Computational notebook: nanobody substitutions against a glyoxalase-family domain

The surface covered here is built from strands and helices of the target, and it mixes exposed aromatic and aliphatic side chains with both basic and acidic ones. The target is a glyoxalase/fosfomycin resistance/dioxygenase domain-containing protein from Arthropoda, possibly one domain of a longer chain. The binder is a nanobody. All structures, and the direction of every binding change, are computed; no measurement has confirmed them.

Target sequence: MSGGLSDQEAAKCCSEPDPATRDFIMQQTMYRIKDPKASLDFYTRVLGMRLLQKLDFPEMKFSLYFMGFEESVPETGSREERARWAFSRKATIELTQ
Starting binder sequence: QVQLVESGGGLVQPGRSLRLSCAASGYTDDIYIMAWYRQAPGKQRELVASITRFGTTGYADSVKGRFTISRDNGKNTVYLQMNSLKPEDTAVYYCNVILFDYWGQGTQVTVSS

Residues are numbered sequentially along each chain, not by an antibody scheme. In the starting model, binder D30 (CDR1) forms a salt bridge with target R84, and its neighbor Y32 hydrogen-bonds to target Q28 and E94 while packing against F66 and F87. In CDR2, T52 rests on target F62, F54 covers Q28, T29 and M30, and T56 hydrogen-bonds to R32 and packs on F62 and T96. CDR3 brings I98 to target F57, L99 to L55, R79 and F87, and F100 to E80 and R84. Each variant below is compared with the template, the best design so far.

1. The substitution is Y59R, at the end of CDR2, where Y59 only grazes target M60. The variant ranks about level with the template, which stays as it is. R59 also does no more than graze M60, so a residue at this edge probably has little influence on the modelled interface.

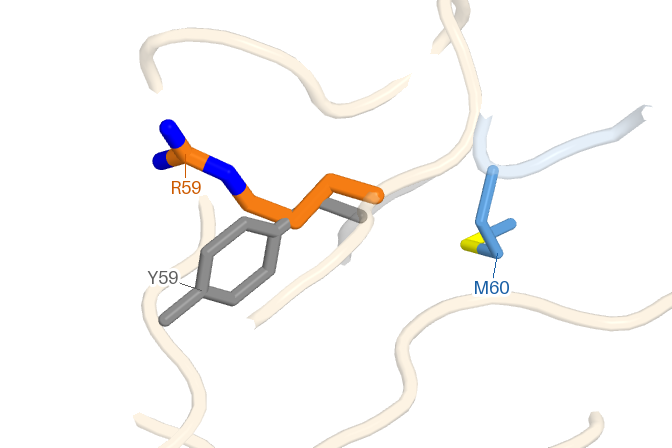
Close-up of Y59R, with the old side chain in gray, the new one in orange and the target's M60 in blue. The close-ups each come from a single predicted structure, whose polar contacts are dashed; some don't hold up in repeat predictions, and the text doesn't count them.

2. Three substitutions go in together: D30L, I33L and L99F. D30 holds the salt bridge to target R84, I33 packs on F57, and L99 lies against L55, R79 and F87. The variant ranks worse, and the template is kept. The model places none of the new side chains reliably, so contacts cannot apportion the loss. Leucine at 30 cannot pair with R84, which may contribute.

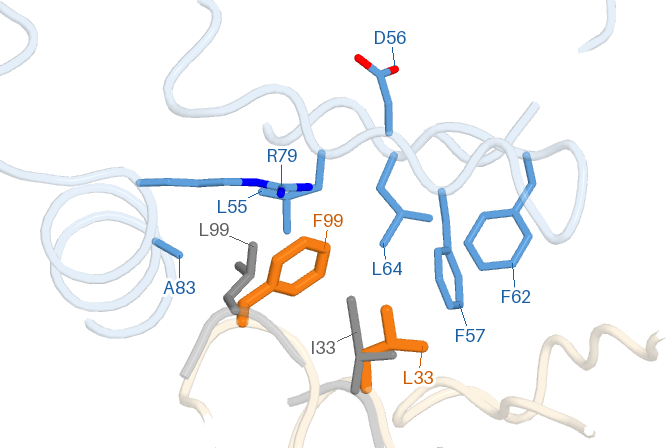
Close-up of I33L and L99F near target residues L55, D56, F57, F62, L64, R79 and A83.

3. This variant carries Y27D and D29Y in CDR1. Y27 brushes target R84, while D29 has no steady partner on the target. Predicted affinity is higher, and both substitutions pass into the template. Y29 now packs on target F87 and S88, whereas D27 makes no steady contact; elsewhere, S50 gains packing on M60, and K64 comes near target K61, a like charge. The new aromatic contact with F87 is a plausible source of the gain, though the pair is not separated here.

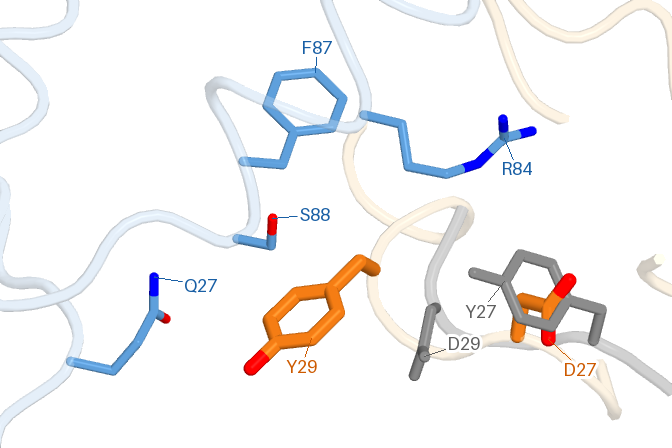
Close-up of Y27D and D29Y near target residues Q27, R84, F87 and S88.

4. T52Y and T56H enlarge two CDR2 threonines. T52 packs on target F62; T56 hydrogen-bonds to R32 and packs on F62 and T96. The pair is expected to hurt binding badly, so the template stands. Neither new side chain has a dependable position in the model. Extra bulk at two neighboring contact points may be hard to fit, but which substitution matters more is unknown.

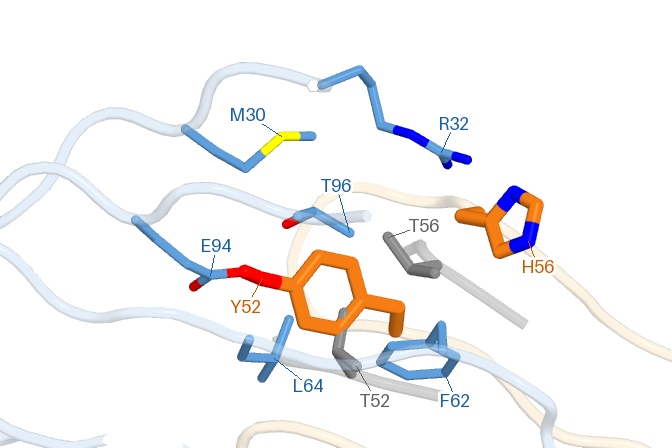
Close-up of T52Y and T56H near target residues M30, R32, F62, L64, E94 and T96.

5. T56F tests position 56 alone, replacing the threonine that hydrogen-bonds to target R32 and packs on F62 and T96. The result is a predicted loss, and T56 remains in the template. F56 still packs on F62 and T96 and adds R32, but it cannot hydrogen-bond through its side chain. Greater packing apparently does not repay the lost polar contact, even though the like-charge approach of K64 to target K61 also disappears.

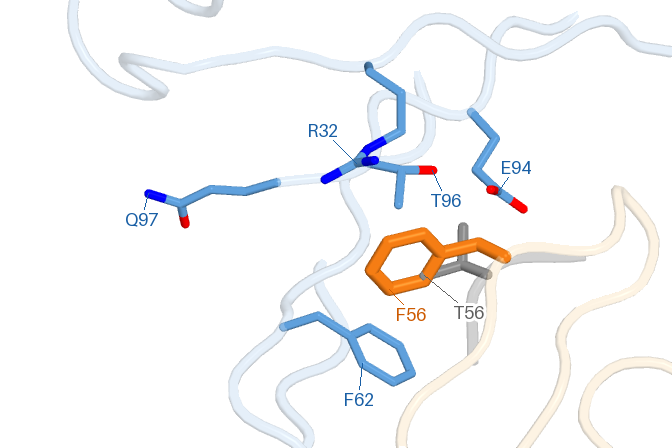
Close-up of T56F near target residues R32, F62, E94, T96 and Q97.

6. T56Y is joined by Y59S. T56 has the contacts just described, and Y59 merely grazes target M60. This variant, too, ranks worse than the template, which is unchanged. Y56 packs on R32, F62 and T96 without the hydrogen bond to R32, even though tyrosine carries a hydroxyl; S59 touches nothing steadily. As with phenylalanine, a large ring at 56 seems a poor exchange for threonine, with the caveat that Y59S is present as well.

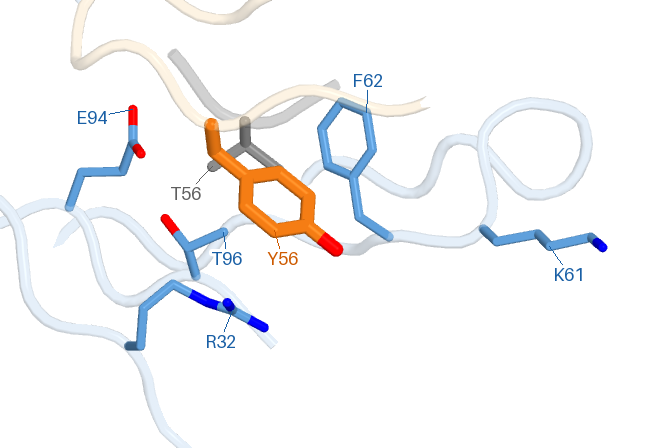
Close-up of T56Y near target residues R32, K61, F62, E94 and T96.

7. Y32R and T52I alter CDR1 and CDR2 together. Y32 hydrogen-bonds to target Q28 and E94 and packs on Q28, F66, F87 and E94; T52 packs on F62. Predicted affinity falls far below that of the template, which is retained. No reliable placement emerges for either new side chain. Exchanging an aromatic ring for a charged chain beside F66 and F87 may be costly, but T52I could share the blame.

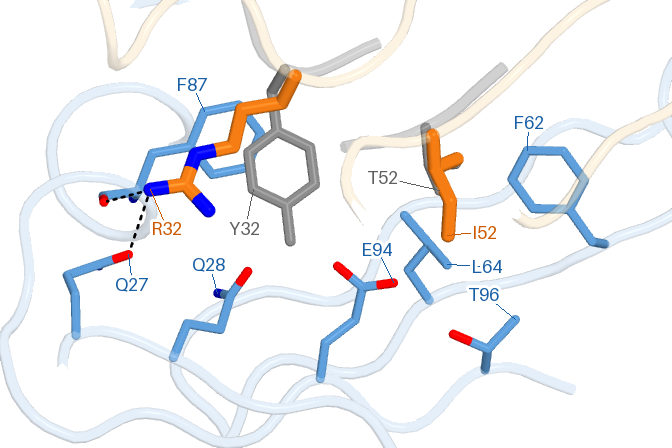
Close-up of Y32R and T52I near target residues Q27, Q28, F62, L64, F87, E94 and T96.

8. S50Q, T52V and Y59L all fall in CDR2. S50 packs on target M60, T52 on F62, and Y59 grazes M60. The combination ranks worse, leaving the template in place. Yet Q50 reaches both M60 and F62, and V52 covers F62 and L64. Against those gains, I98 in CDR3 loses its packing on F57, so the larger CDR2 side chains may disturb contacts elsewhere.

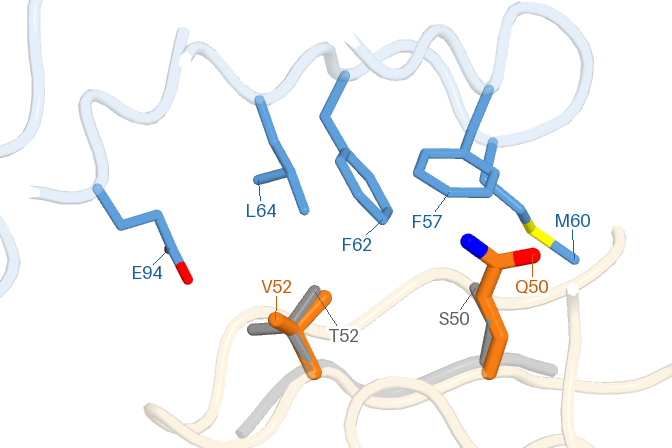
Close-up of S50Q and T52V near target residues F57, M60, F62, L64 and E94.

9. Y32F removes only a hydroxyl from the CDR1 tyrosine that hydrogen-bonds to target Q28 and E94. It is paired with F100Q, which replaces a CDR3 ring packed on E80, R84 and F87. A large predicted loss follows, and neither substitution is kept. The new side chains are not placed with confidence. Phenylalanine cannot make the tyrosine's hydrogen bonds and glutamine lacks an aromatic ring; either change could matter.

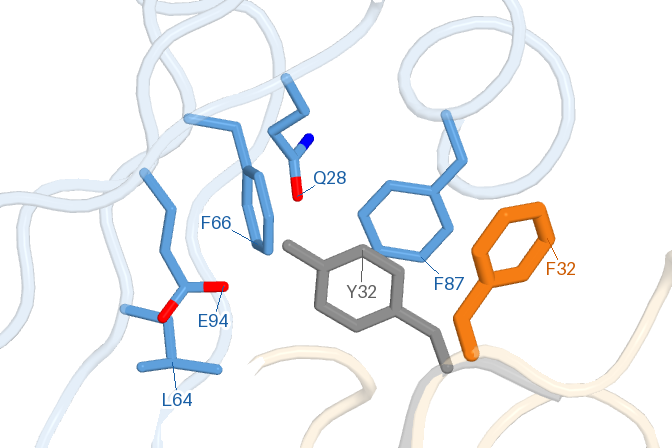
Close-up of Y32F near target residues Q28, L64, F66, F87 and E94.

10. S50E puts a negative charge where S50 packs on target M60, and L99P changes the CDR3 leucine that packs on L55 and F87. The variant ranks far below the template, which is not altered. Both new residues lack a trustworthy pose. Proline restricts the backbone and may disturb the CDR3 loop, but the effect cannot be assigned to it alone.

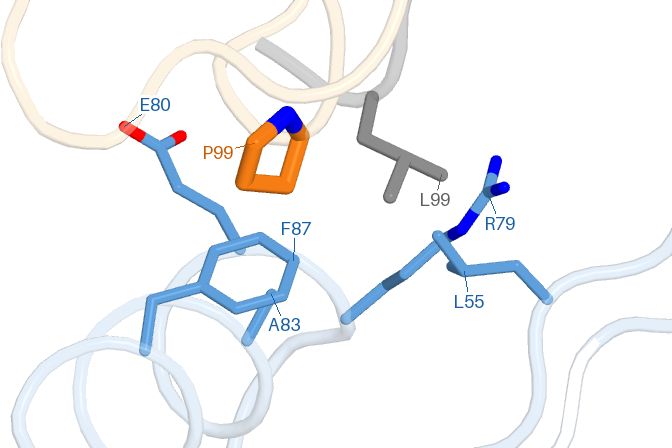
Close-up of L99P near target residues L55, R79, E80, A83 and F87.

11. S50G is a single substitution that strips the side chain from S50, the CDR2 residue packed on target M60. It is expected to help, and G50 enters the template. Contact with M60 shrinks to a light touch, so the contacts themselves do not account for the gain; relief of crowding beside the methionine is one possibility.

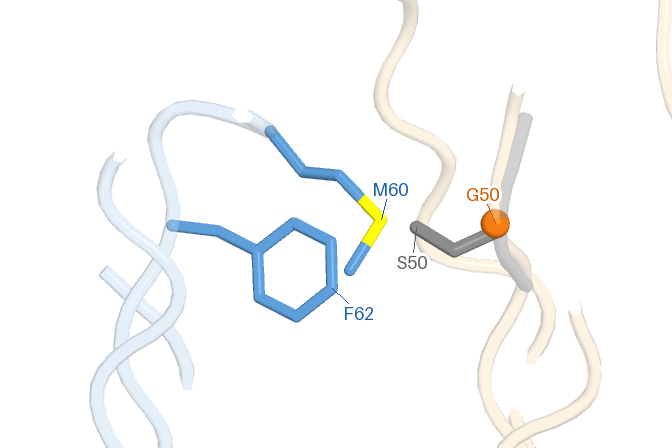
Close-up of S50G near target residues M60 and F62.

12. R53M, again alone, replaces a CDR2 arginine that hydrogen-bonds to target Q27 and Q28. The variant ranks worse, and R53 stays. M53 has no steady contact with the target. Methionine's nonpolar side chain cannot replace hydrogen bonds to two glutamines, which fits the predicted loss.

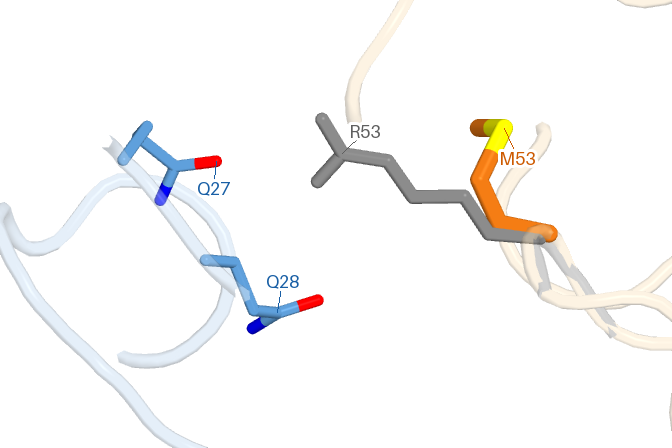
Close-up of R53M near target residues Q27 and Q28.

13. Y29F, Y32R and G58S come together. Y29 packs on target Q27, F87 and S88; Y32 bonds to Q28 and E94 and packs on F66 and F87; G58 skims M60 and F62. The predicted loss is large, and the template does not change. S58 gains packing on M60 and F62 plus a hydrogen bond to the backbone of M60. R32 bonds to Q28 and the backbone of F87, but gives up F66 and E94, while F29 no longer packs on F87. Those lost CDR1 contacts may outweigh the gains.

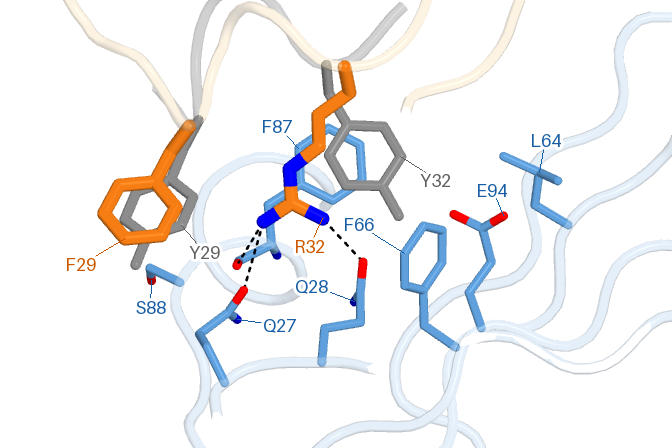
Close-up of Y29F and Y32R near target residues Q27, Q28, L64, F66, F87, S88 and E94.

14. Y29D restores aspartate at 29, this time with D27 left in place. Y29 packs on target Q27, F87 and S88. Predicted affinity is much lower, and the tyrosine remains in the template. D29 only skims F87, and R53 loses its hydrogen bonds to Q27 and Q28. Being a lone substitution, this ties the loss to position 29, where a small charged side chain cannot replace aromatic packing.

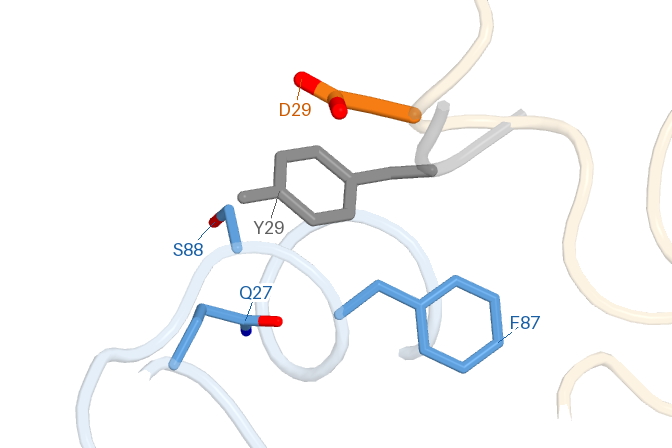
Close-up of Y29D near target residues Q27, F87 and S88.

15. Y59R returns with two CDR3 substitutions, I98E and L99I. Y59 now skims target E59, I98 packs on F57 and M60, and L99 packs on L55 and F87. The variant ranks better, and all three substitutions are carried forward. E98 keeps F57 and M60, I99 holds L55 and exchanges F87 for F57, and I33 gains L64. R59 still only skims E59. These modest shifts do not clearly explain the gain, nor show which substitution supplies it.

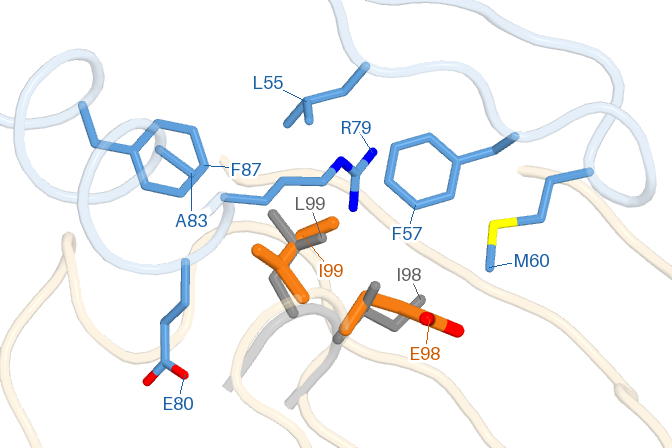
Close-up of I98E and L99I near target residues L55, F57, M60, R79, E80, A83 and F87.

16. G50F, T57F and G58V add bulk along CDR2. G50 skims target M60, while T57 and G58 both skim M60 and F62. The trio is expected to hurt severely, and none of it is kept. F50 packs on F57 and F62, V58 packs on M60 and F62, and T56 finds E94, yet F57 of the binder touches nothing steadily. Y29 loses Q27, Y32 loses its packing on E94, and I33 loses L64. The added bulk may displace CDR1, although the three substitutions cannot be separated.

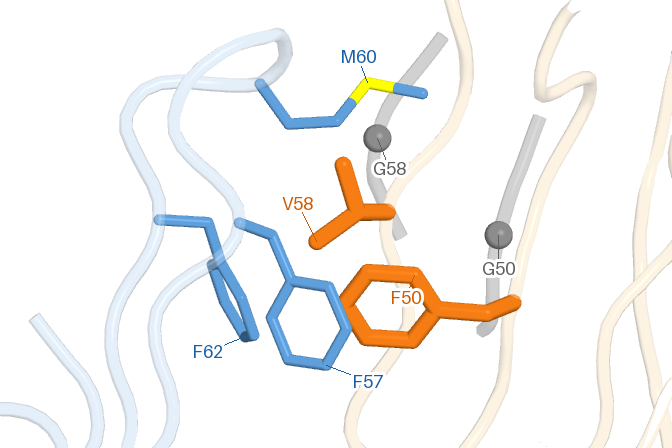
Close-up of G50F and G58V near target residues F57, M60 and F62.

17. R53Q changes only the arginine that hydrogen-bonds to target Q27 and Q28. It brings a predicted loss, so the arginine stays in the template. Q53 makes no steady contact, and Y29 drops its packing on Q27. Glutamine is polar but shorter than arginine and uncharged; polarity alone seems insufficient here.

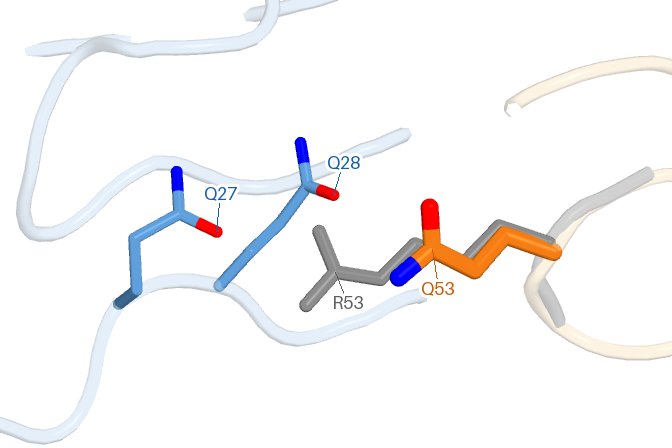
Close-up of R53Q near target residues Q27 and Q28.

18. Y32R is paired with F100G. Y32 has its hydrogen bonds to target Q28 and E94 and its packing on F66 and F87, while F100 packs on E80, R84 and F87. The variant ranks far worse, and the template holds. R32 again bonds to Q28 and the backbone of F87 but leaves F66 and E94; G100 merely skims E80 and R84. Y29 loses all its packing, despite small gains by I33, F54 and I99. Removing two aromatic rings likely weakens the modelled contact, without showing which counts more.

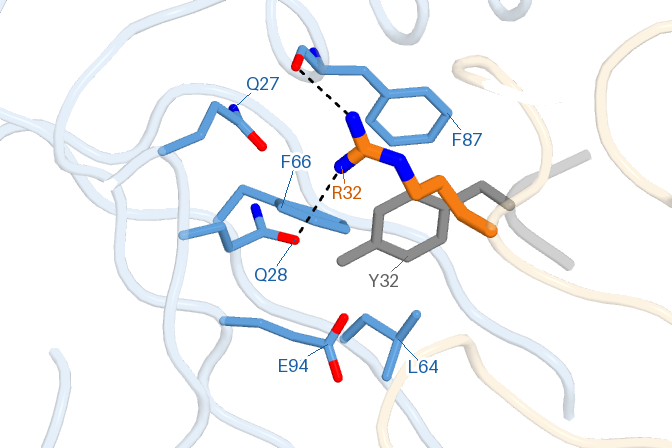
Close-up of Y32R near target residues Q27, Q28, L64, F66, F87 and E94.

19. G50S, E98D and F100I are combined. G50 skims target M60, E98 packs on F57 and M60, and F100 packs on E80, R84 and F87. Predicted affinity is lower, and the template again stands. S50 packs on M60 and F62, and D98 forms a salt bridge with R79 but releases M60. I100 keeps only E80, and R53 loses its hydrogen bond to Q27. The smaller, nonaromatic residue at 100 may contribute, but the new salt bridge evidently does not rescue the set.

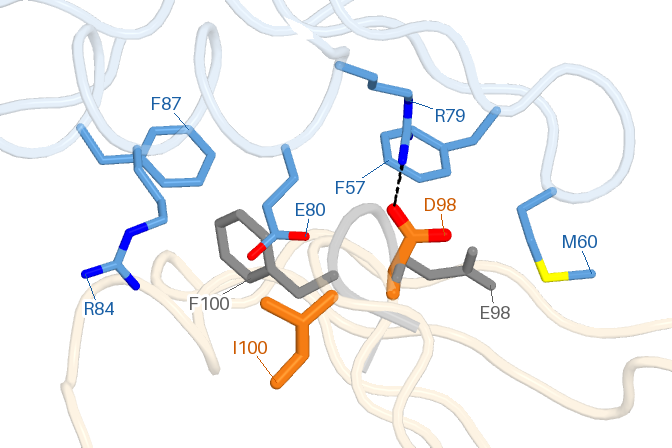
Close-up of E98D and F100I near target residues F57, M60, R79, E80, R84 and F87.

The best design overall is the template left by variant 15. It differs from the start by Y27D, D29Y, S50G, Y59R, I98E and L99I, and ranks far better than the start in the predictions, with moderate confidence in its modelled interface.

Best binder sequence: QVQLVESGGGLVQPGRSLRLSCAASGDTYDIYIMAWYRQAPGKQRELVAGITRFGTTGRADSVKGRFTISRDNGKNTVYLQMNSLKPEDTAVYYCNVEIFDYWGQGTQVTVSS

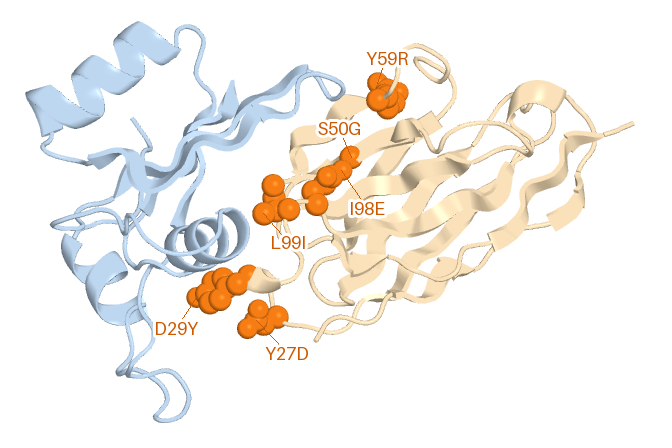
The whole final complex, with the target in pale blue, the binder in pale orange and the side chains that differ from the start as orange spheres.

What the predictions favor is an aromatic CDR1 surface backed by selective polar contacts. Position 29 wants a tyrosine against target F87 and S88; returning it alone to aspartate is strongly unfavorable. Position 32 also appears to want tyrosine, which joins packing on F66 and F87 to hydrogen bonds with Q28 and E94. Arginine and phenylalanine fare badly there, though always alongside other substitutions.

In CDR2, R53 should keep its hydrogen bonds to Q27 and Q28, since methionine and glutamine each rank worse alone. Threonine suits position 56, where it reaches R32, F62 and T96; phenylalanine alone is worse, and the tyrosine and histidine combinations agree. Glycine is favored over serine at 50, and larger residues there appear only in losing combinations. T52 is best left alone for now, as every tested replacement comes in a losing set.

In CDR3, phenylalanine at 100 is the safest choice against E80, R84 and F87, while glutamate at 98 and isoleucine at 99 belong to the best set without individual proof. D30 offers a sensible charge partner for R84, though its replacement was never isolated. Position 59 tolerates arginine with little predicted effect by itself. The main things to avoid are trading the CDR1 aromatics for charge, giving up the hydrogen bonds to Q27, Q28 and R32, and adding bulk to CDR2 merely to gain contacts.